Q: The starting design is a 70-residue minibinder against an HPF/RaiA family ribosome-associated protein from a Verrucomicrobiales bacterium.

Target: MKLTLTHRNHAPSKSIVELIQKELEALKADLQIDEARVHMERSLTDSPPFTASFHLVTPGPDVIVNATDHTLRAAVLKAFQQIMNKISHRHSKRLHRREVAPAIELSRRRPAGGHRSRP

Starting binder: QNKIPFIIEFPDGTKIRITISAEKEGGEHTLEITFPENYDKLSEKERKLFKKAYSIAIDRYEKMFEEEQQ

Predicted structure:
């Protein structure tokens, strides 16, 4: 995975960079990520002032999210929540479409031990 | 427009590129860290070296940022 972290108008924190790395590593279980571009910016005029923008390049559709909050950590966490929501929504759409069509094959192929223990 | 690129190279030829720039006086500072596609193939030992490398890069960027404000 190619990863680019960009910090604009804010001193980066080791804990924020480590958080981003940890969460991106965790996402690999659910999403193949070929490239991740993470932009973190502090606005001097906007409220909330911190924006975290993620652009995940995948073999399928890109995942693009933007989140703002009063701290950089909160903005980053919110952005990861949006990513997880988009991944879950994408999987739900695929399962829903298959359930409308012949979903029996999908049900047989989903063993109970799959990703249910994912934290 | 002061850009400071440097490359961290691992024994398997994997390279991590780090670029630090201060492109606008009085406001914009950019730290960019690029991890190559083969980063995922790193051993556990190499991943530990990577974590050390990114910690060093963050410490240097923070020092550069503080020096600019003085």
């Amino acid at each position: 995975m190619k990863l680019t972290l960009t910090h604009r108008n804010h001193a980066p924190s080791k804990s924020i960079v480590e958080l981003i790395q940890k969460e991106l590593e965790a996402l690999k279980a659910d999403l193949q990520i070929d490239e991740a571009r993470v932009h973190m910016e502090r606005s001097l005029t906007d409220s909330p002032p911190f924006t975290a923008s993620f652009h995940l390049v995948t073999p399928g559709p890109d995942v693009i999210v933007n989140a703002t909050d009063h701290t950089l950590r909160a903005a980053v966490l919110k952005a990861f929540q949006q990513i997880m929501n988009k991944i879950s929504h994408r999987h739900s759409k695929r399962l829903h479409r298959r359930e409308v069509a012949p979903a029996i094959e999908l049900s047989r192929r989903r063993p109970a031990g799959g990703h249910r223990s994912r934290p | 427009q002061n850009k400071i690129p440097f490359i961290i190279e691992f024994p398997d030829g994997t390279k991590i590129r780090i670029t630090i720039s201060a492109e606008k006086e009085g406001g914009e500072h950019t730290l960019e860290i690029t991890f190559p596609e083969n980063y995922d193939k790193l051993s556990e030992k190499e991943r530990k070296l990577f974590k050390k490398a990114y910690s060093i890069a963050i410490d240097r960027y923070e020092k550069m940022f503080e020096e600019e404000q003085q």

How does it sit on the target?

A: It has no reliably predicted placement, so its contacts are unknown. All structures and binding effects here are computed, not measured, and reflect how a structure prediction model judges the interface. Each variant is compared with the reference, the best design so far.

Q: Give me a call on E28N, T34F and F35H, in the binder's third strand: keep, cut, or indifferent?

A: Cut; predicted binding worsens. The binder still has no settled position, so no contacts explain the drop.

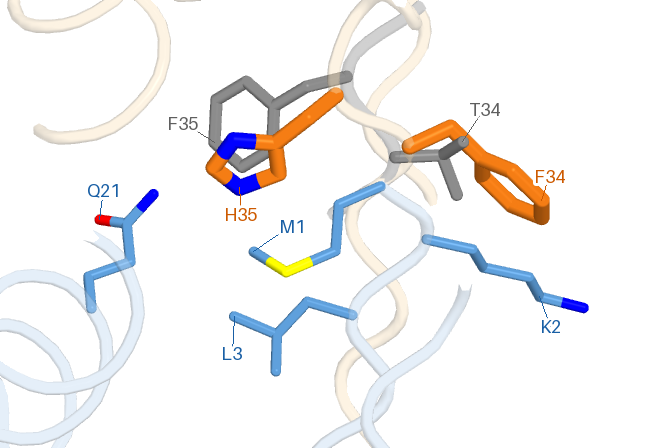
F35H and T34F near target M1, K2, L3 and Q21, with old side chains gray, new ones orange and target residues blue. These views use one predicted model apiece and draw its polar contacts as dashes; some don't hold up in repeat predictions, and the text doesn't count them.

Q: Summarise the binding consequence of H29L and F35Y in that strand, with E37D in the following loop.

A: Essentially unaltered predicted binding, so the reference stays. A placement does emerge: L29 and Y35 pair backbones with target N9 and L3, and D37 hydrogen-bonds to the backbone of target K2.

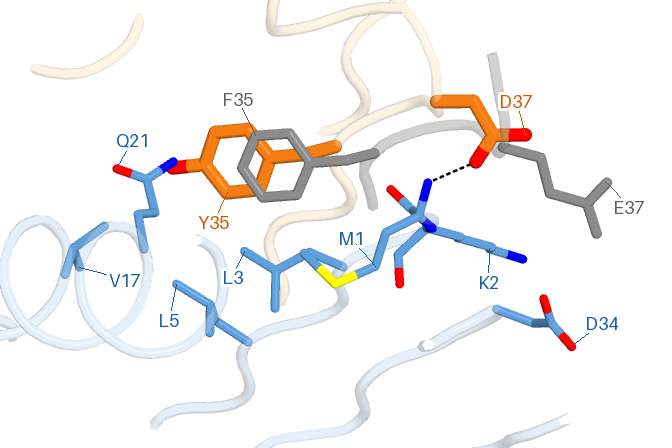
F35Y and E37D near target K2, L3 and L5.

Q: Do the strand mutations E28D and I33M, with P36T in the loop, leave affinity intact?

A: No, predicted affinity drops. Without a dependable placement, the cause is unclear.

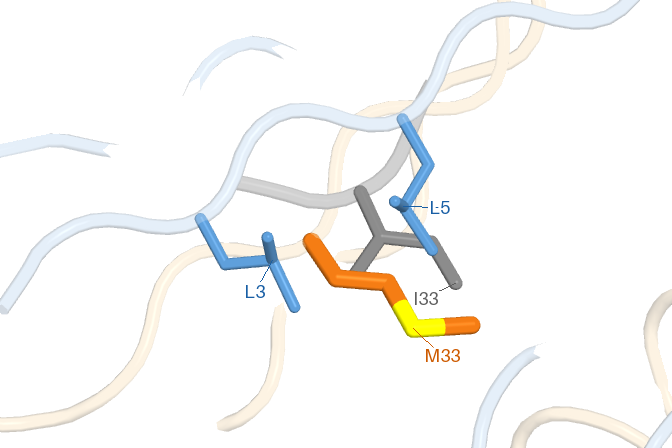
I33M near target L3 and L5.

Q: Do E28T in the strand and F65Y in the binder's helix improve complementarity?

A: No, modelled binding is about the same, and the binder's position remains uncertain.

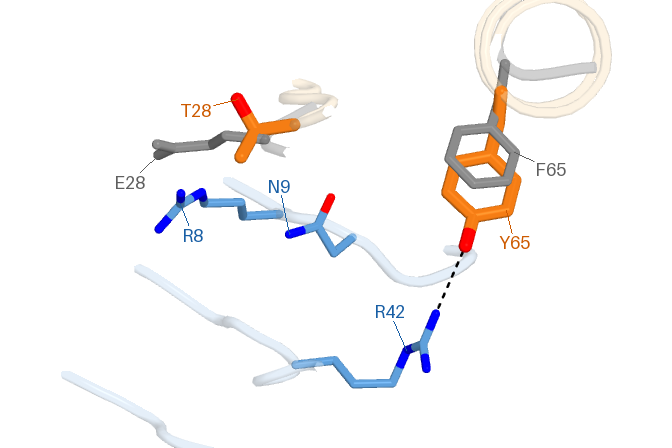
F65Y and E28T with target R8, N9 and R42.

Q: Keep, cut, or indifferent on G27N, at the start of the third strand?

A: Indifferent; predicted binding is flat. Giving this flexible position a polar side chain does not by itself settle the binder.

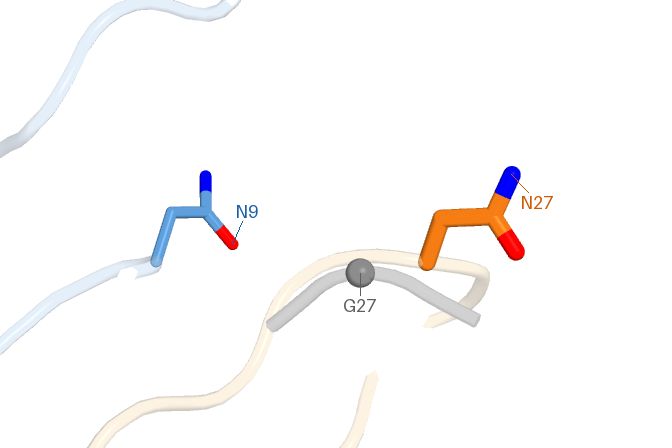
G27N near target N9.

Q: Summarise the effect of G26R, in the loop before that strand, with Y61L and F65Y in the helix.

A: Greatly enhanced predicted binding; this becomes the reference. The third strand now pairs with the target's first strand. L61 rests on target P12, Y65 covers the target loop at H10, A11 and P12, and R26 makes a backbone hydrogen bond to target R8 despite their like charges. The smaller leucine may let the helix seat against that loop, but no mutation can be credited alone.

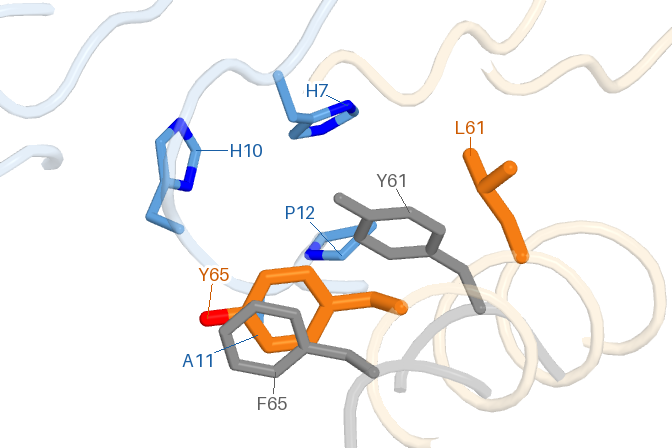
F65Y and Y61L near target H7, H10, A11 and P12.

Q: Binder E32 forms a salt bridge with target K2, F35 lies against target M1, and loop residue D40 pairs with target K28 while near target E25. Do E32R, F35L and D40E leave affinity intact?

A: No, predicted affinity drops sharply, and the placement becomes unreliable. Arginine probably repels target K2, and losing the ring at 35 may add to the damage.

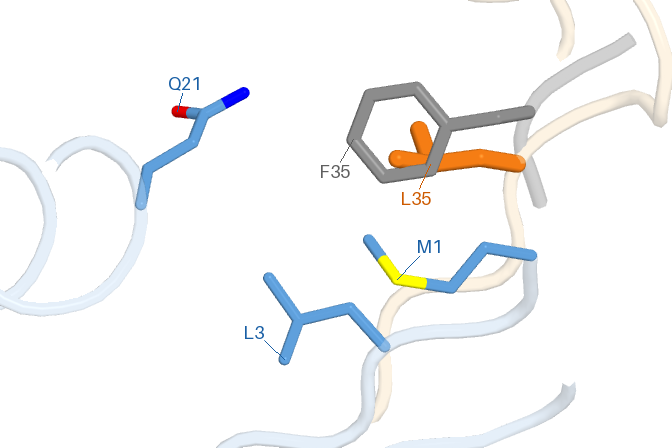
F35L overlaid on the earlier pose, near target M1, L3 and Q21.

Q: Do E32I, R47V and L61F improve complementarity? E32 pairs with target K2 and L61 touches target P12, while R47 in the helix has no lasting partner.

A: No, modelled binding is much worse. The strand slips by two residues, pairing L31 with target H7 instead of L5. I32 only grazes the target, F61 moves onto target H10 and A11, and V47 stays free. The lost salt bridge or the bulkier ring could underlie the slip.

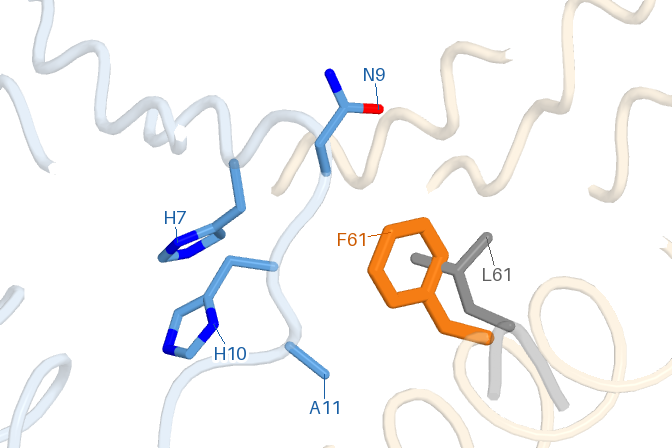
L61F in the new pose, near target H7, N9, H10 and A11.

Q: R26 bonds to target R8, F35 contacts target M1, and E62 in the helix brushes target P12. Your call on R26E, F35Y and E62K?

A: Cut; predicted binding worsens greatly. E26 loses touch with the target, Y35 lies on target L3, and K62 still only brushes P12. Binder E28 also loses target R8 and H39, suggesting that the start of the strand loosens.

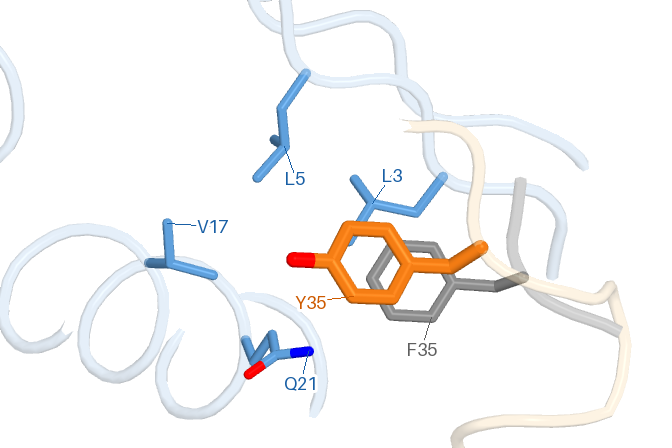
F35Y in the new pose, near target L3, L5, V17 and Q21.

Q: Summarise the consequence of H29M alone. H29 makes backbone hydrogen bonds with target H7.

A: Greatly reduced predicted binding. M29 keeps those bonds and adds contact with target P12. Binder Y39 gains a hydrogen bond to target Q21, but E28 and S55 lose theirs to target H39 and K14. Histidine may seat the binder better, though these trades do not explain so large a drop.

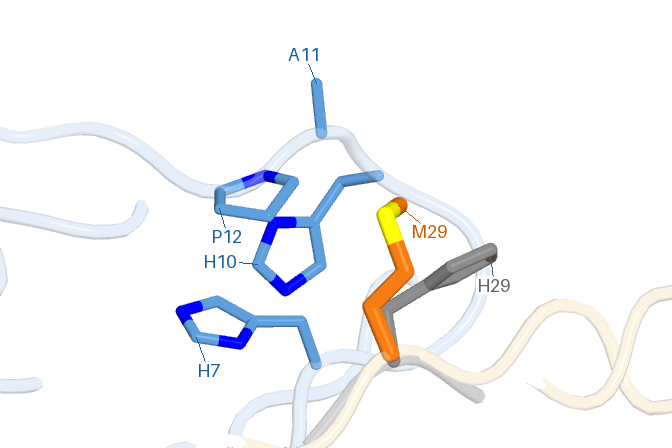
H29M near target H7, H10, A11 and P12.

Q: R26 bonds to target R8, while L31, mid-strand, pairs with target L5 and nestles against L5 and V17. Do R26Q and L31D leave affinity intact?

A: No, expected affinity falls steeply, and no trustworthy placement remains. Burying a charge against those hydrophobic side chains is the likely cost, although R26Q may contribute.

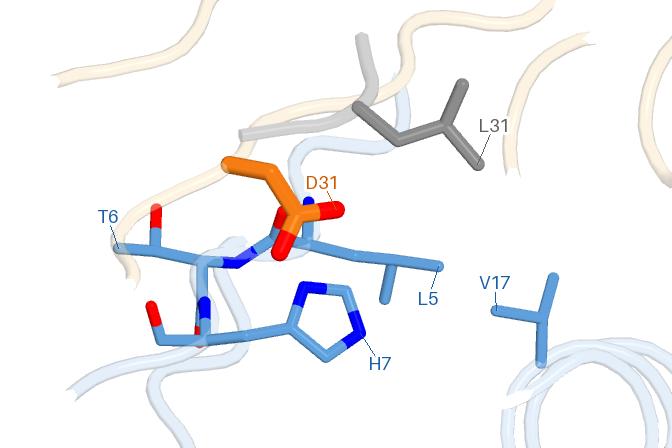
L31D overlaid on the earlier pose, near target L5, T6, H7 and V17.

Q: Does I56R, at a helix position with no stable target contact, improve complementarity?

A: No, predicted binding is about unchanged, and the reference stays. Arginine finds no partner either, presumably because it lies outside the interface.

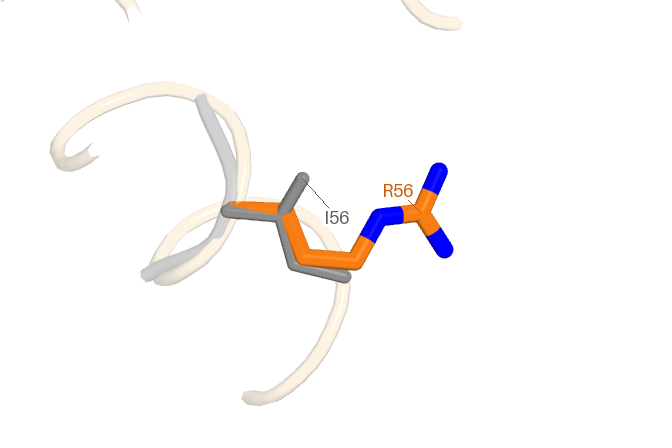
I56R, with no target residue close enough to draw.

Q: In the strand, T30 hydrogen-bonds to target T6 and F35 rests on target M1. Keep, cut, or indifferent on T30L with F35I?

A: Cut; computed binding is far worse, and the binder loses its defined position. Leucine lacks threonine's hydroxyl and isoleucine lacks a flat ring, and either loss could matter.

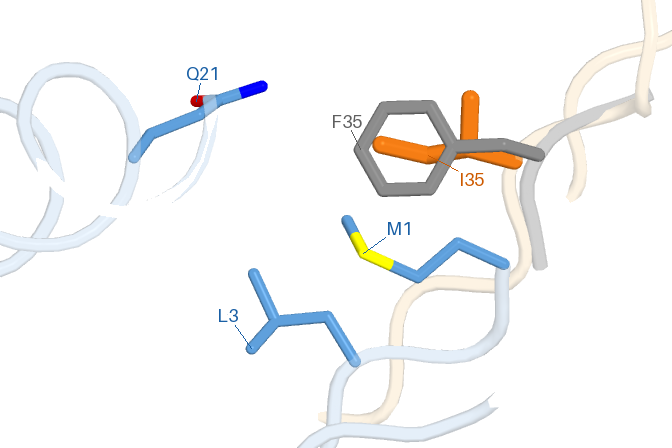
F35I overlaid on the earlier pose, near target M1, L3 and Q21.

Q: Summarise F35Y on its own. F35 both pairs backbones with target M1 and leans on it.

A: Enhanced predicted binding, making this the reference. Y35 keeps both contacts and adds a hydrogen bond to target Q21, so the hydroxyl probably supplies the gain. The earlier loss alongside R26E and E62K therefore likely stems from those companions.

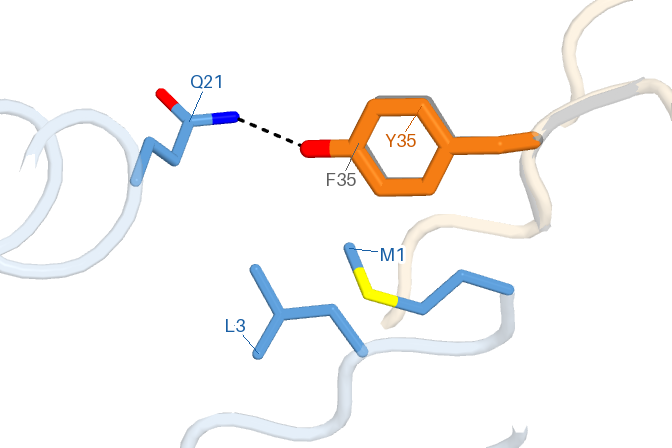
F35Y near target M1, L3 and Q21.

Q: G27 pairs backbones with target N9, and S55 in the helix hydrogen-bonds to target K14. Do G27N and S55N leave affinity intact?

A: Predicted affinity actually increases, and both are carried forward. N27 keeps the pairing and adds a hydrogen bond and packing with target N9. N55 lies against target K14, and binder K51 gains a salt bridge to target E18. G27N is neutral in the starting design, so any benefit from it may need an already seated strand.

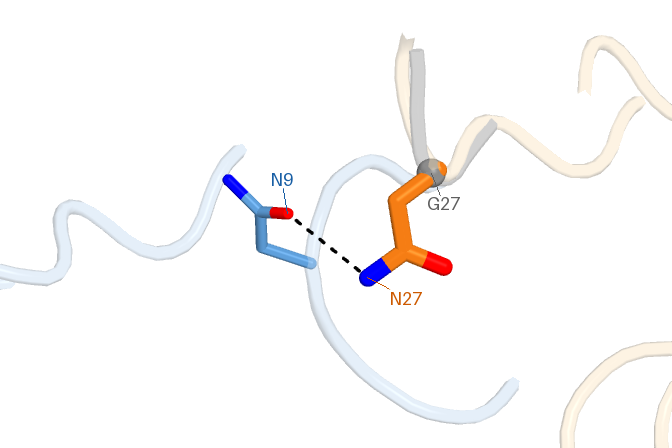
G27N beside target N9.

Q: Do N27Q, E32K and E62L improve complementarity? N27 holds target N9, E32 pairs with target K2, and E62 skims target P12.

A: No, modelled binding worsens greatly, with no reliable placement. Lysine facing target K2 probably turns attraction into repulsion. That fits the other E32 replacements, though none is tested alone.

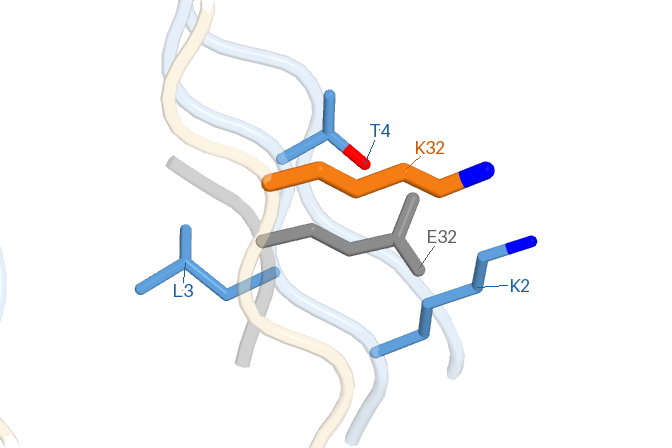
E32K near target K2, L3 and T4.

Q: In the helix, Y54 touches target V17 and hydrogen-bonds to target Q21, E62 skims target P12, and E68 has no steady partner. Your call on Y54Q, E62Q and E68M?

A: Keep; predicted binding improves, and this becomes the reference. Q54 retains the bond to target Q21, Q62 settles on target P12 and hydrogen-bonds to its backbone, and M68 stays free. Glutamine can donate a hydrogen bond to a carbonyl where glutamate cannot, which plausibly contributes.

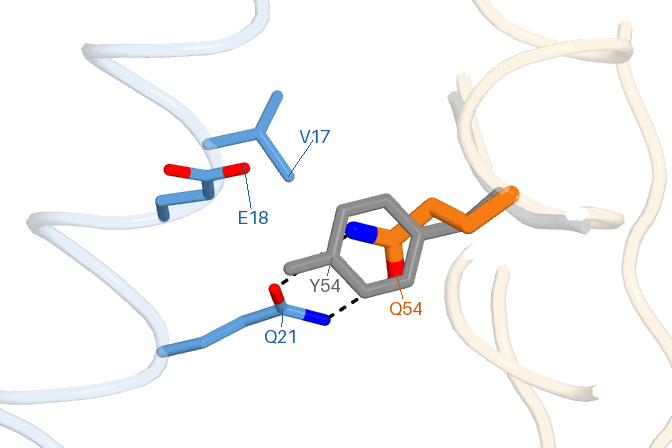
Y54Q near target V17, E18 and Q21.

Q: Summarise T34I with Y65F. T34 hardly reaches target M1 and K2, while Y65 covers target H10, A11 and P12.

A: Essentially unaltered predicted binding, so neither is kept. Both new residues make the same contacts as the old, suggesting that the ring at 65 does the packing without needing its hydroxyl.

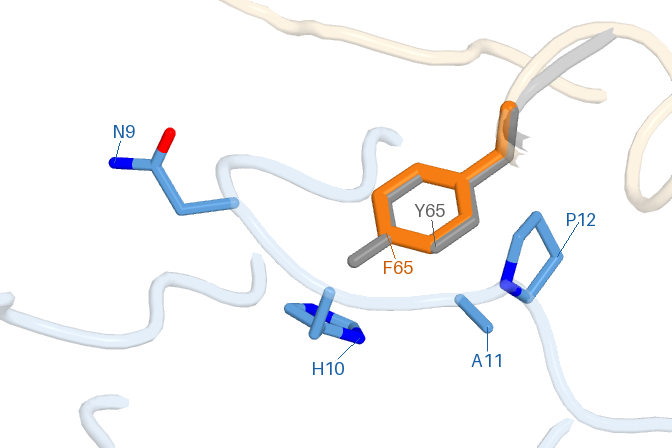
Y65F near target N9, H10, A11 and P12.

Q: R26 sits near target R8, L31 against target L5 and V17, and Q54 bonds to target Q21. Do R26A, L31Q and Q54L leave affinity intact?

A: No, predicted affinity drops sharply. The strand slips, pairing Q31 with target H7 and pulling N27 off target N9. A26 has no steady contact, and L54 only grazes target V17 and Q21. As with L31D, a polar residue may remove a hydrophobic anchor, but both variants also replace R26.

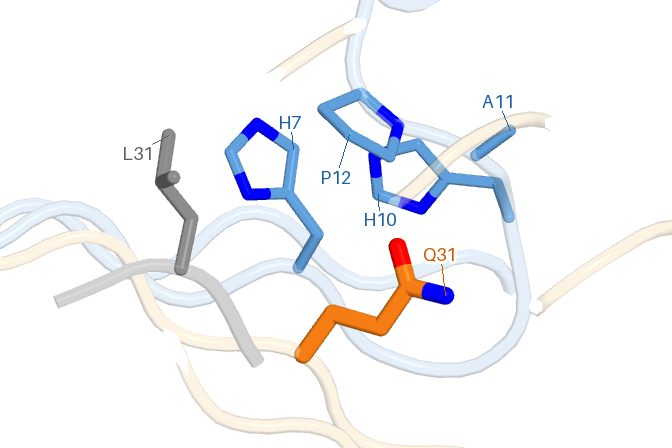
L31Q in the new pose, near target H7, H10, A11 and P12.

Q: Which design is best overall?

A: The one carrying G26R, G27N, F35Y, Y54Q, S55N, Y61L, E62Q, F65Y and E68M. Its predicted binding is far better than the start's, with a confidently modelled interface.

Final binder: QNKIPFIIEFPDGTKIRITISAEKERNEHTLEITYPENYDKLSEKERKLFKKAQNIAIDRLQKMYEEMQQ

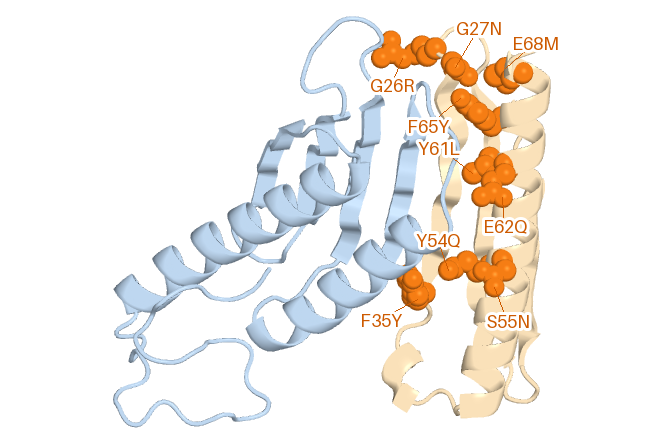
The final complex, target pale blue and binder pale orange, with side chains that differ from the start as orange spheres.

Q: What does this target want from a binder?

A: The predictions favor a strand whose positions 27, 29, 31, 33 and 35 pair with target N9, H7, L5, L3 and M1. Along it they favor asparagine at 27, histidine at 29, hydrophobic residues at 31 and 33, and tyrosine at 35 to reach target Q21. Between these, polar E28, T30 and E32 meet target H39, T6 and K2.

They also favor a helix that covers the target loop around P12 with leucine at 61, glutamine at 62 and an aromatic ring at 65, while K51, Q54 and D59 offer polar partners to target E18, Q21 and K14.

They disfavor methionine at 29. From combined mutations only, they also argue against polar residues at 31, aliphatic ones at 35, and giving up R26 or the negative charge at 32.